Researcher: The target is a Gcp-like domain-containing protein from Pelagibacter: MTNLVIDAASDKIFFSIIKDSKSYTTEHSNSRENFDKLVKLLNKFLSEKDTNINQIKKIYINRGPGKFSSLRTSISIAKALSLANRIELVGFTSMDIKNINDYKKLIELDNEDKLTKDLINPVYSS

The starting minibinder is: SEEEEALIAELDEKDGLTAEQLKIAEEYDTRILREQADALFSPEQAEEIVAAFKATQKEESEEALQ

Modeller: All the structures and outcomes we discuss are computed predictions, not experimental measurements.

Researcher: The binder's Phe53, in helix 3, rests against target Ser76, Ile77 and Ala80. Is p.Phe53Val an upgrade?

Modeller: No, more of a predicted sidegrade, so the start remains the reference. Valine keeps target Ser76 and Ala80 but loses Ile77. The pose shifts and binder Ile49 reaches target Ala80, perhaps compensating.

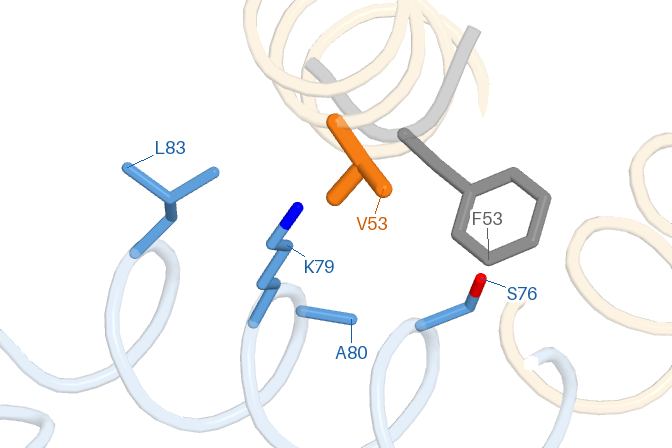
Binder p.Phe53Val near target Ser76, Ala80 and Leu83, with the old binder overlaid on the new pose, old side chain gray, new orange and target residues blue. These views use one predicted model apiece and draw its polar contacts as dashes; the text counts only contacts that most of the models share.

Researcher: Binder Ile32, in helix 2, lies against target Asp36. Does p.Ile32Lys leave binding unchanged?

Modeller: No, predicted binding rises sharply, and this becomes the reference. Lysine still touches target Asp36, and binder Tyr28 gains contact with target Arg32. A positive side chain probably suits the acidic neighbour better, although no salt bridge appears.

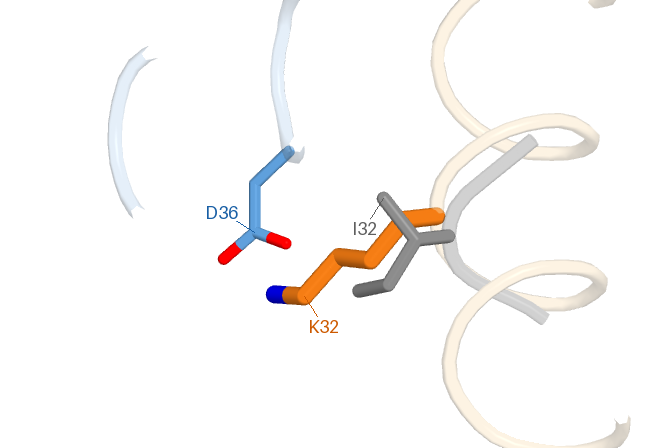
Binder p.Ile32Lys beside target Asp36.

Researcher: In helix 3, binder Glu48 touches target Ala84, while binder Phe53 covers target Ser76, Ile77 and Ala80. Is p.Glu48Asp with p.Phe53Arg likely to harm binding?

Modeller: Yes, it is predicted to be harmful. Aspartate only grazes target Ala84. Arginine hydrogen-bonds to target Ser76 but sits near Arg72, and binder Gln57 loses its bonds to both. Charge repulsion may contribute, though neither mutation is isolated.

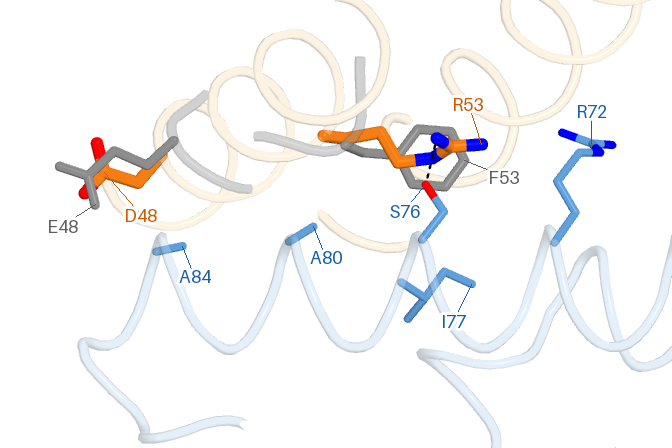
Binder p.Glu48Asp and p.Phe53Arg with target Arg72, Ser76 and Ala84.

Researcher: Binder Glu13, in helix 1, forms a salt bridge with target Lys67. Is p.Glu13Gln an upgrade?

Modeller: No, a large predicted downgrade. Glutamine finds no stable partner, and contacts elsewhere drop away. It is similar in size but neutral, which suggests the charge matters.

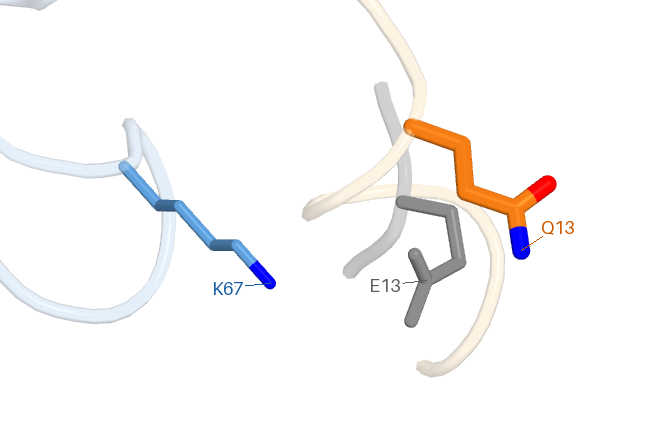
Binder p.Glu13Gln with target Lys67.

Researcher: Binder Leu33, in helix 2, sits against target Val39. Does p.Leu33Lys leave binding unchanged?

Modeller: No, predicted binding falls steeply. No reliable pose emerges to show contacts, but placing a charge against hydrophobic valine is plausibly costly.

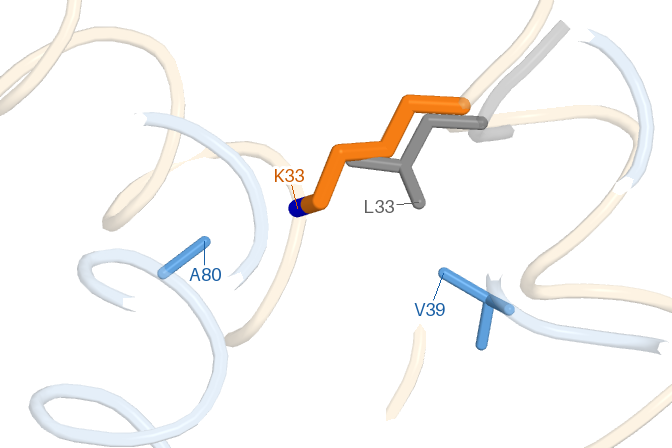
Binder p.Leu33Lys overlaid on the earlier pose, near target Val39 and Ala80.

Researcher: Binder Thr56, in helix 3, touches target Lys79. Is p.Thr56Tyr likely to be harmful?

Modeller: Yes, very harmful in the prediction. Tyrosine adds contact with target Ser76, but the pose shifts and binder Gln57 loses its hydrogen bond to target Arg72. The ring may be too bulky here.

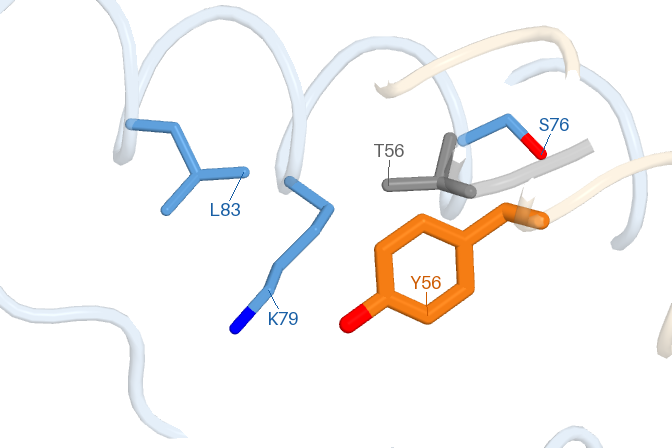
Binder p.Thr56Tyr with target Ser76, Lys79 and Leu83.

Researcher: Binder Glu13 pairs with target Lys67, while binder Ala25, in helix 2, has no steady partner. Is p.Glu13Pro with p.Ala25Lys an upgrade?

Modeller: No, a large computed downgrade. Proline touches target Phe68 but gives up the salt bridge, and lysine approaches the positive target Arg32. Lost pairing, helix distortion and repulsion could each contribute.

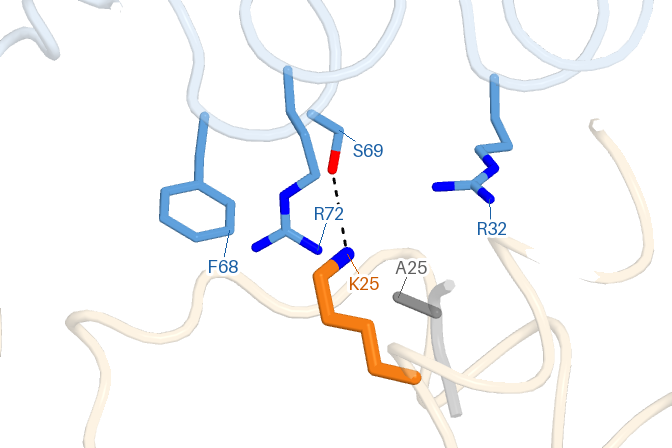
Binder p.Ala25Lys with target Arg32, Phe68, Ser69 and Arg72.

Researcher: Binder Gln36, in helix 2, hydrogen-bonds to the target backbone at Asp36, Leu38, Val39 and Lys40, and touches target Lys37 and Val39. Does p.Gln36Asn leave binding unchanged?

Modeller: No, modelled binding drops sharply. Asparagine retains only the backbone bond to target Asp36 and contact with Lys37. One carbon shorter, it probably cannot place its amide within reach of the rest.

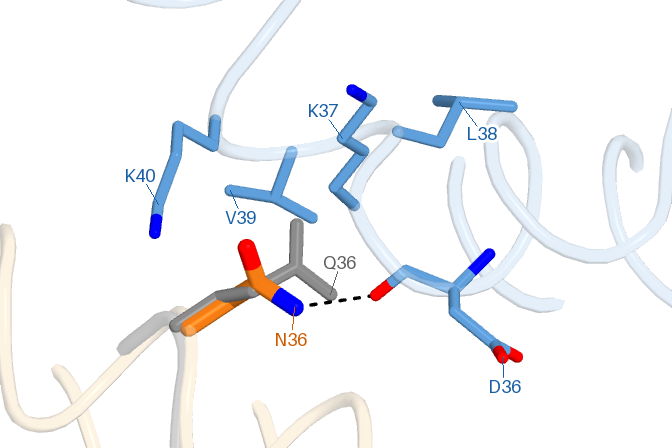
Binder p.Gln36Asn beside target Asp36 through Lys40.

Researcher: Is p.Gln36Arg, replacing that same backbone-bonding glutamine, likely to harm binding?

Modeller: Yes, the predicted harm is severe, and the binder has no dependable placement. With both shorter and longer replacements failing, the site seems to need glutamine's particular reach and bonding pattern.

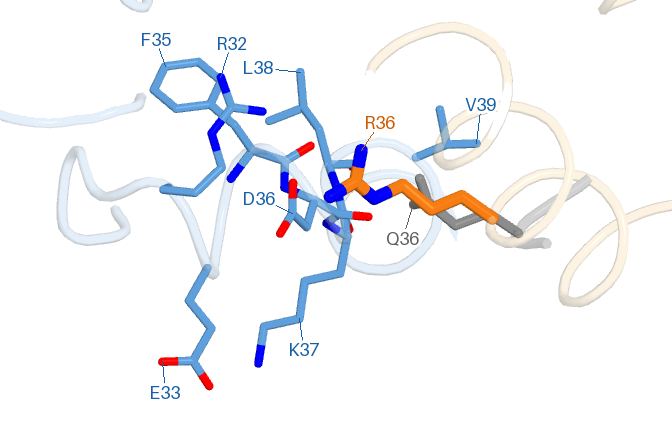
Binder p.Gln36Arg overlaid on the earlier pose, near target Arg32, Asp36, Lys37 and Val39.

Researcher: Binder Gln57, in helix 3, hydrogen-bonds to target Arg72 and Ser76. Is p.Gln57Ile an upgrade?

Modeller: No, a predicted sidegrade, so glutamine stays. Isoleucine lies against the same target residues, and that packing may offset the lost bonds.

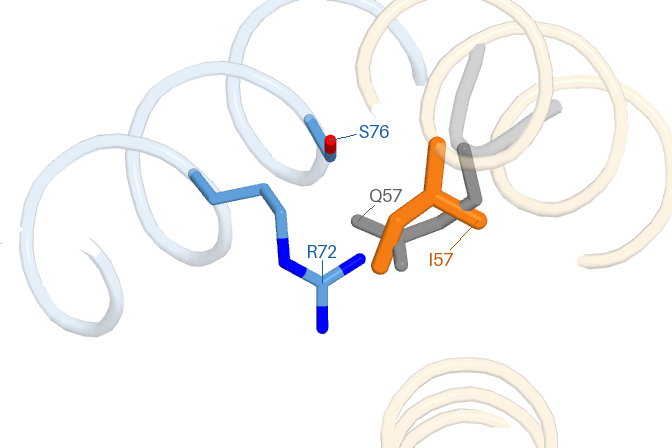
Binder p.Gln57Ile with target Arg72 and Ser76.

Researcher: Binder Ile49, in helix 3, meets target Ala84. Does p.Ile49Tyr leave binding unchanged?

Modeller: No, predicted binding goes down. Tyrosine reaches target Val39, Ala80 and Leu81 instead, and binder Gln45 loses its hydrogen bond to target Asn85. The larger ring may fit less comfortably despite its new contacts.

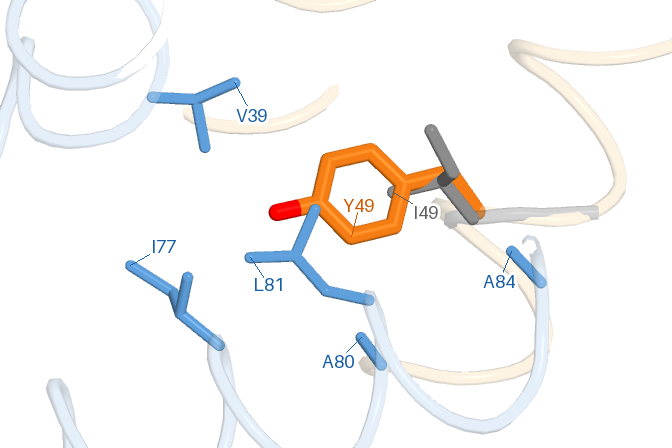
Binder p.Ile49Tyr with target Val39, Ala80, Leu81 and Ala84.

Researcher: Binder Leu40, in helix 2, touches target Val39, Lys40 and Asn43. Binder Ala52, in helix 3, touches target Ala80 and Leu83. Is p.Leu40Val with p.Ala52Ser likely to be harmful?

Modeller: Yes, binding is expected to suffer. Valine loses target Val39, while serine keeps alanine's neighbours. Either shorter reach or a hydroxyl on a hydrophobic patch could be responsible.

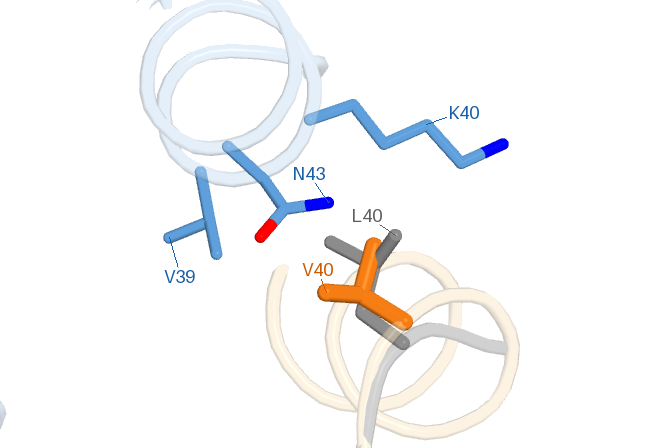
Binder p.Leu40Val with target Val39, Lys40 and Asn43.

Researcher: Binder Lys32 contacts target Asp36, and binder Ile49 contacts target Ala84. Is p.Lys32Phe with p.Ile49Ala an upgrade?

Modeller: No, a large predicted downgrade, without a trustworthy pose. Removing the favorable lysine and shrinking a hydrophobic side chain could both hurt, but their effects cannot be separated.

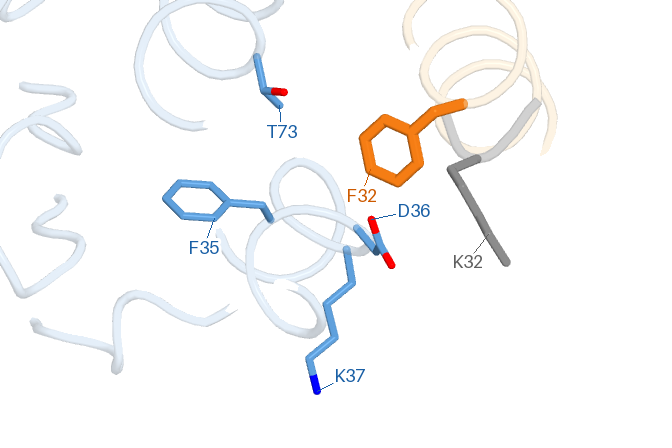
Binder p.Lys32Phe with target Phe35, Asp36, Lys37 and Thr73.

Researcher: Binder Glu60, in helix 3, hydrogen-bonds to target Ser76 and forms a salt bridge with target Lys79. Does p.Glu60Leu leave binding unchanged?

Modeller: No, predicted binding goes up, and Leu60 joins Lys32 in the reference. Leucine settles against target Arg72 and Pro122. This nonpolar packing may outweigh the lost polar bonds, though helix 1 contacts also rearrange.

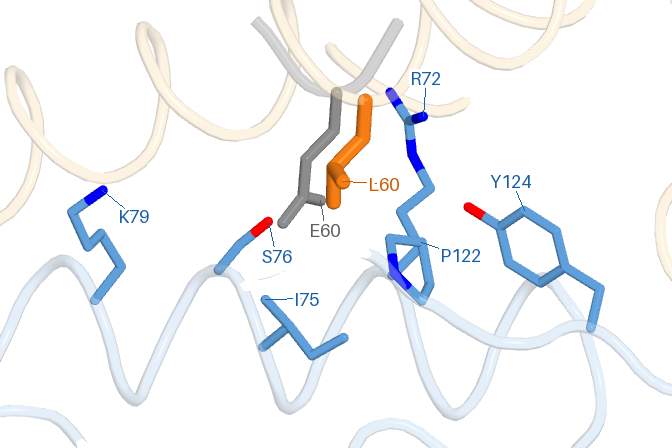
Binder p.Glu60Leu with target Arg72, Ser76, Lys79 and Pro122.

Researcher: Binder Glu63, late in helix 3, just brushes target Asn121 and Pro122. Is p.Glu63Leu likely to harm binding?

Modeller: No, it is predicted to be neutral, and the reference stands. Leucine only skims target Asn121, so the position is probably too peripheral to matter much.

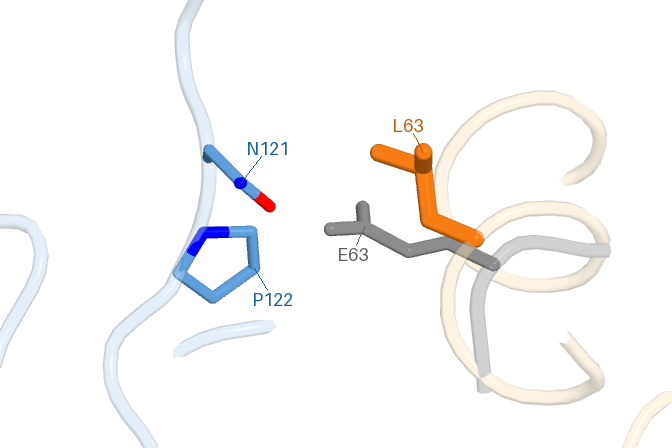
Binder p.Glu63Leu with target Asn121 and Pro122.

Researcher: Binder Leu11, in helix 1, now touches target Phe68, and binder Ile49 still meets target Ala84. Is p.Leu11Ile with p.Ile49Tyr an upgrade?

Modeller: No, a modelled downgrade. Isoleucine keeps target Phe68, while tyrosine again moves to target Val39, Ala80 and Leu81. Tyrosine is the likelier cause, since it also fares worse alone.

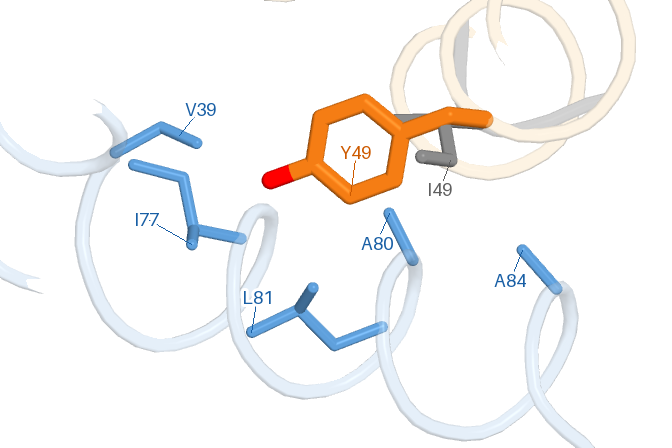
Binder p.Ile49Tyr among target Val39, Ile77, Ala80, Leu81 and Ala84.

Researcher: Binder Leu40 lies across target Val39, Lys40 and Asn43. Does p.Leu40Ile leave binding unchanged?

Modeller: Yes, essentially unchanged in the prediction, so leucine stays. Isoleucine loses target Lys40 but keeps Val39 and Asn43, which may be enough.

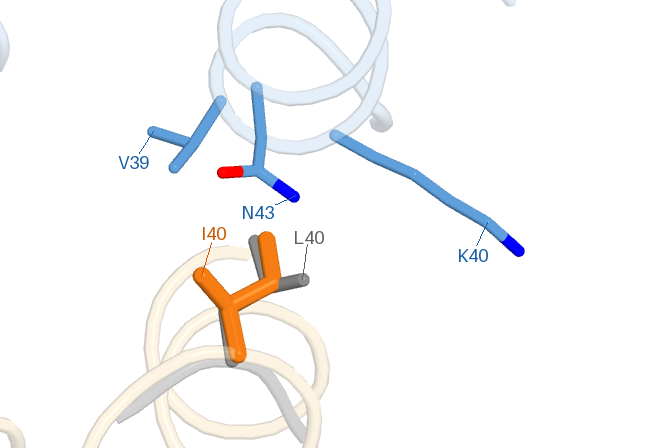
Binder p.Leu40Ile with target Val39, Lys40 and Asn43.

Researcher: Binder Ala25 and Ala37, both in helix 2, make no consistent target contact. Is p.Ala25Met with p.Ala37Val likely to be harmful?

Modeller: No, it is predicted to be beneficial, and both enter the reference. Methionine lightly brushes target Arg32, Phe68, Ser69 and Arg72, and valine grazes target Val39. Binder Ile8 regains its packing against target Arg32, and binder Asp12 its salt bridge there. The larger side chains may fill small gaps, but such faint contacts explain little, and neither mutation can take sole credit.

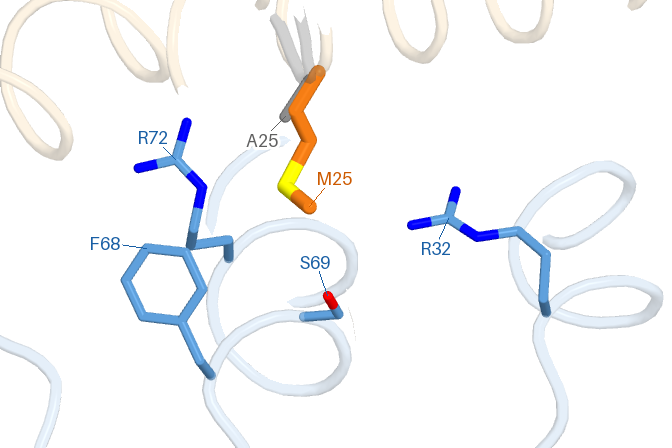
Binder p.Ala25Met with target Arg32, Phe68, Ser69 and Arg72.

Researcher: Which variant is best overall?

Modeller: The one carrying p.Ala25Met, p.Ile32Lys, p.Ala37Val and p.Glu60Leu, which has a confidently modelled interface and is predicted to be far better than the start: SEEEEALIAELDEKDGLTAEQLKIMEEYDTRKLREQVDALFSPEQAEEIVAAFKATQKELSEEALQ

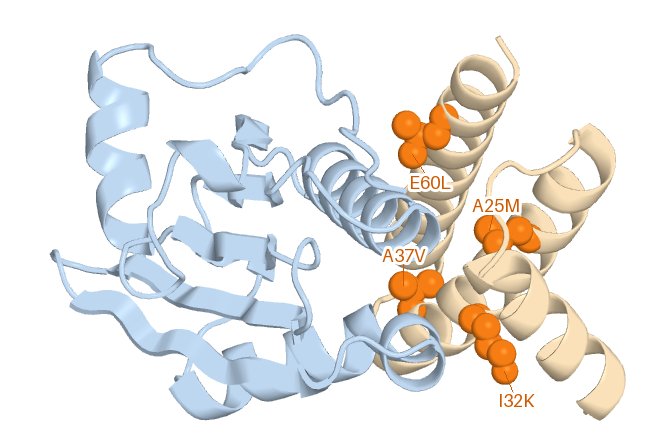
The whole final complex, target pale blue and binder pale orange, with side chains that differ from the start as orange spheres.

Researcher: What does this target want from a binder?

Modeller: On binder helix 2, the predictions favor Gln36 for bonding to the target backbone, positive Lys32 beside target Asp36, and hydrophobic Leu33 against target Val39. Leucine or isoleucine serves at binder position 40, and Met25 with Val37 helps as a pair. On helix 1, they favor acidic Glu13, although its salt bridge to target Lys67 is seen in an earlier reference and is not among the final contacts.

On binder helix 3, they favor modest nonpolar side chains, with Ile49 and Ala52 facing the target's Ala80, Leu83 and Ala84 patch, and binder Leu60 against target Arg72 and Pro122. The binder tolerates valine at 53, isoleucine at 57 and leucine at 63.

The predictions argue against tyrosine at binder positions 49 and 56, lysine at 33, and asparagine or arginine at 36. Positive charges at 25 and 53, near the target's arginines, also look unfavorable, though that evidence comes only from paired mutations.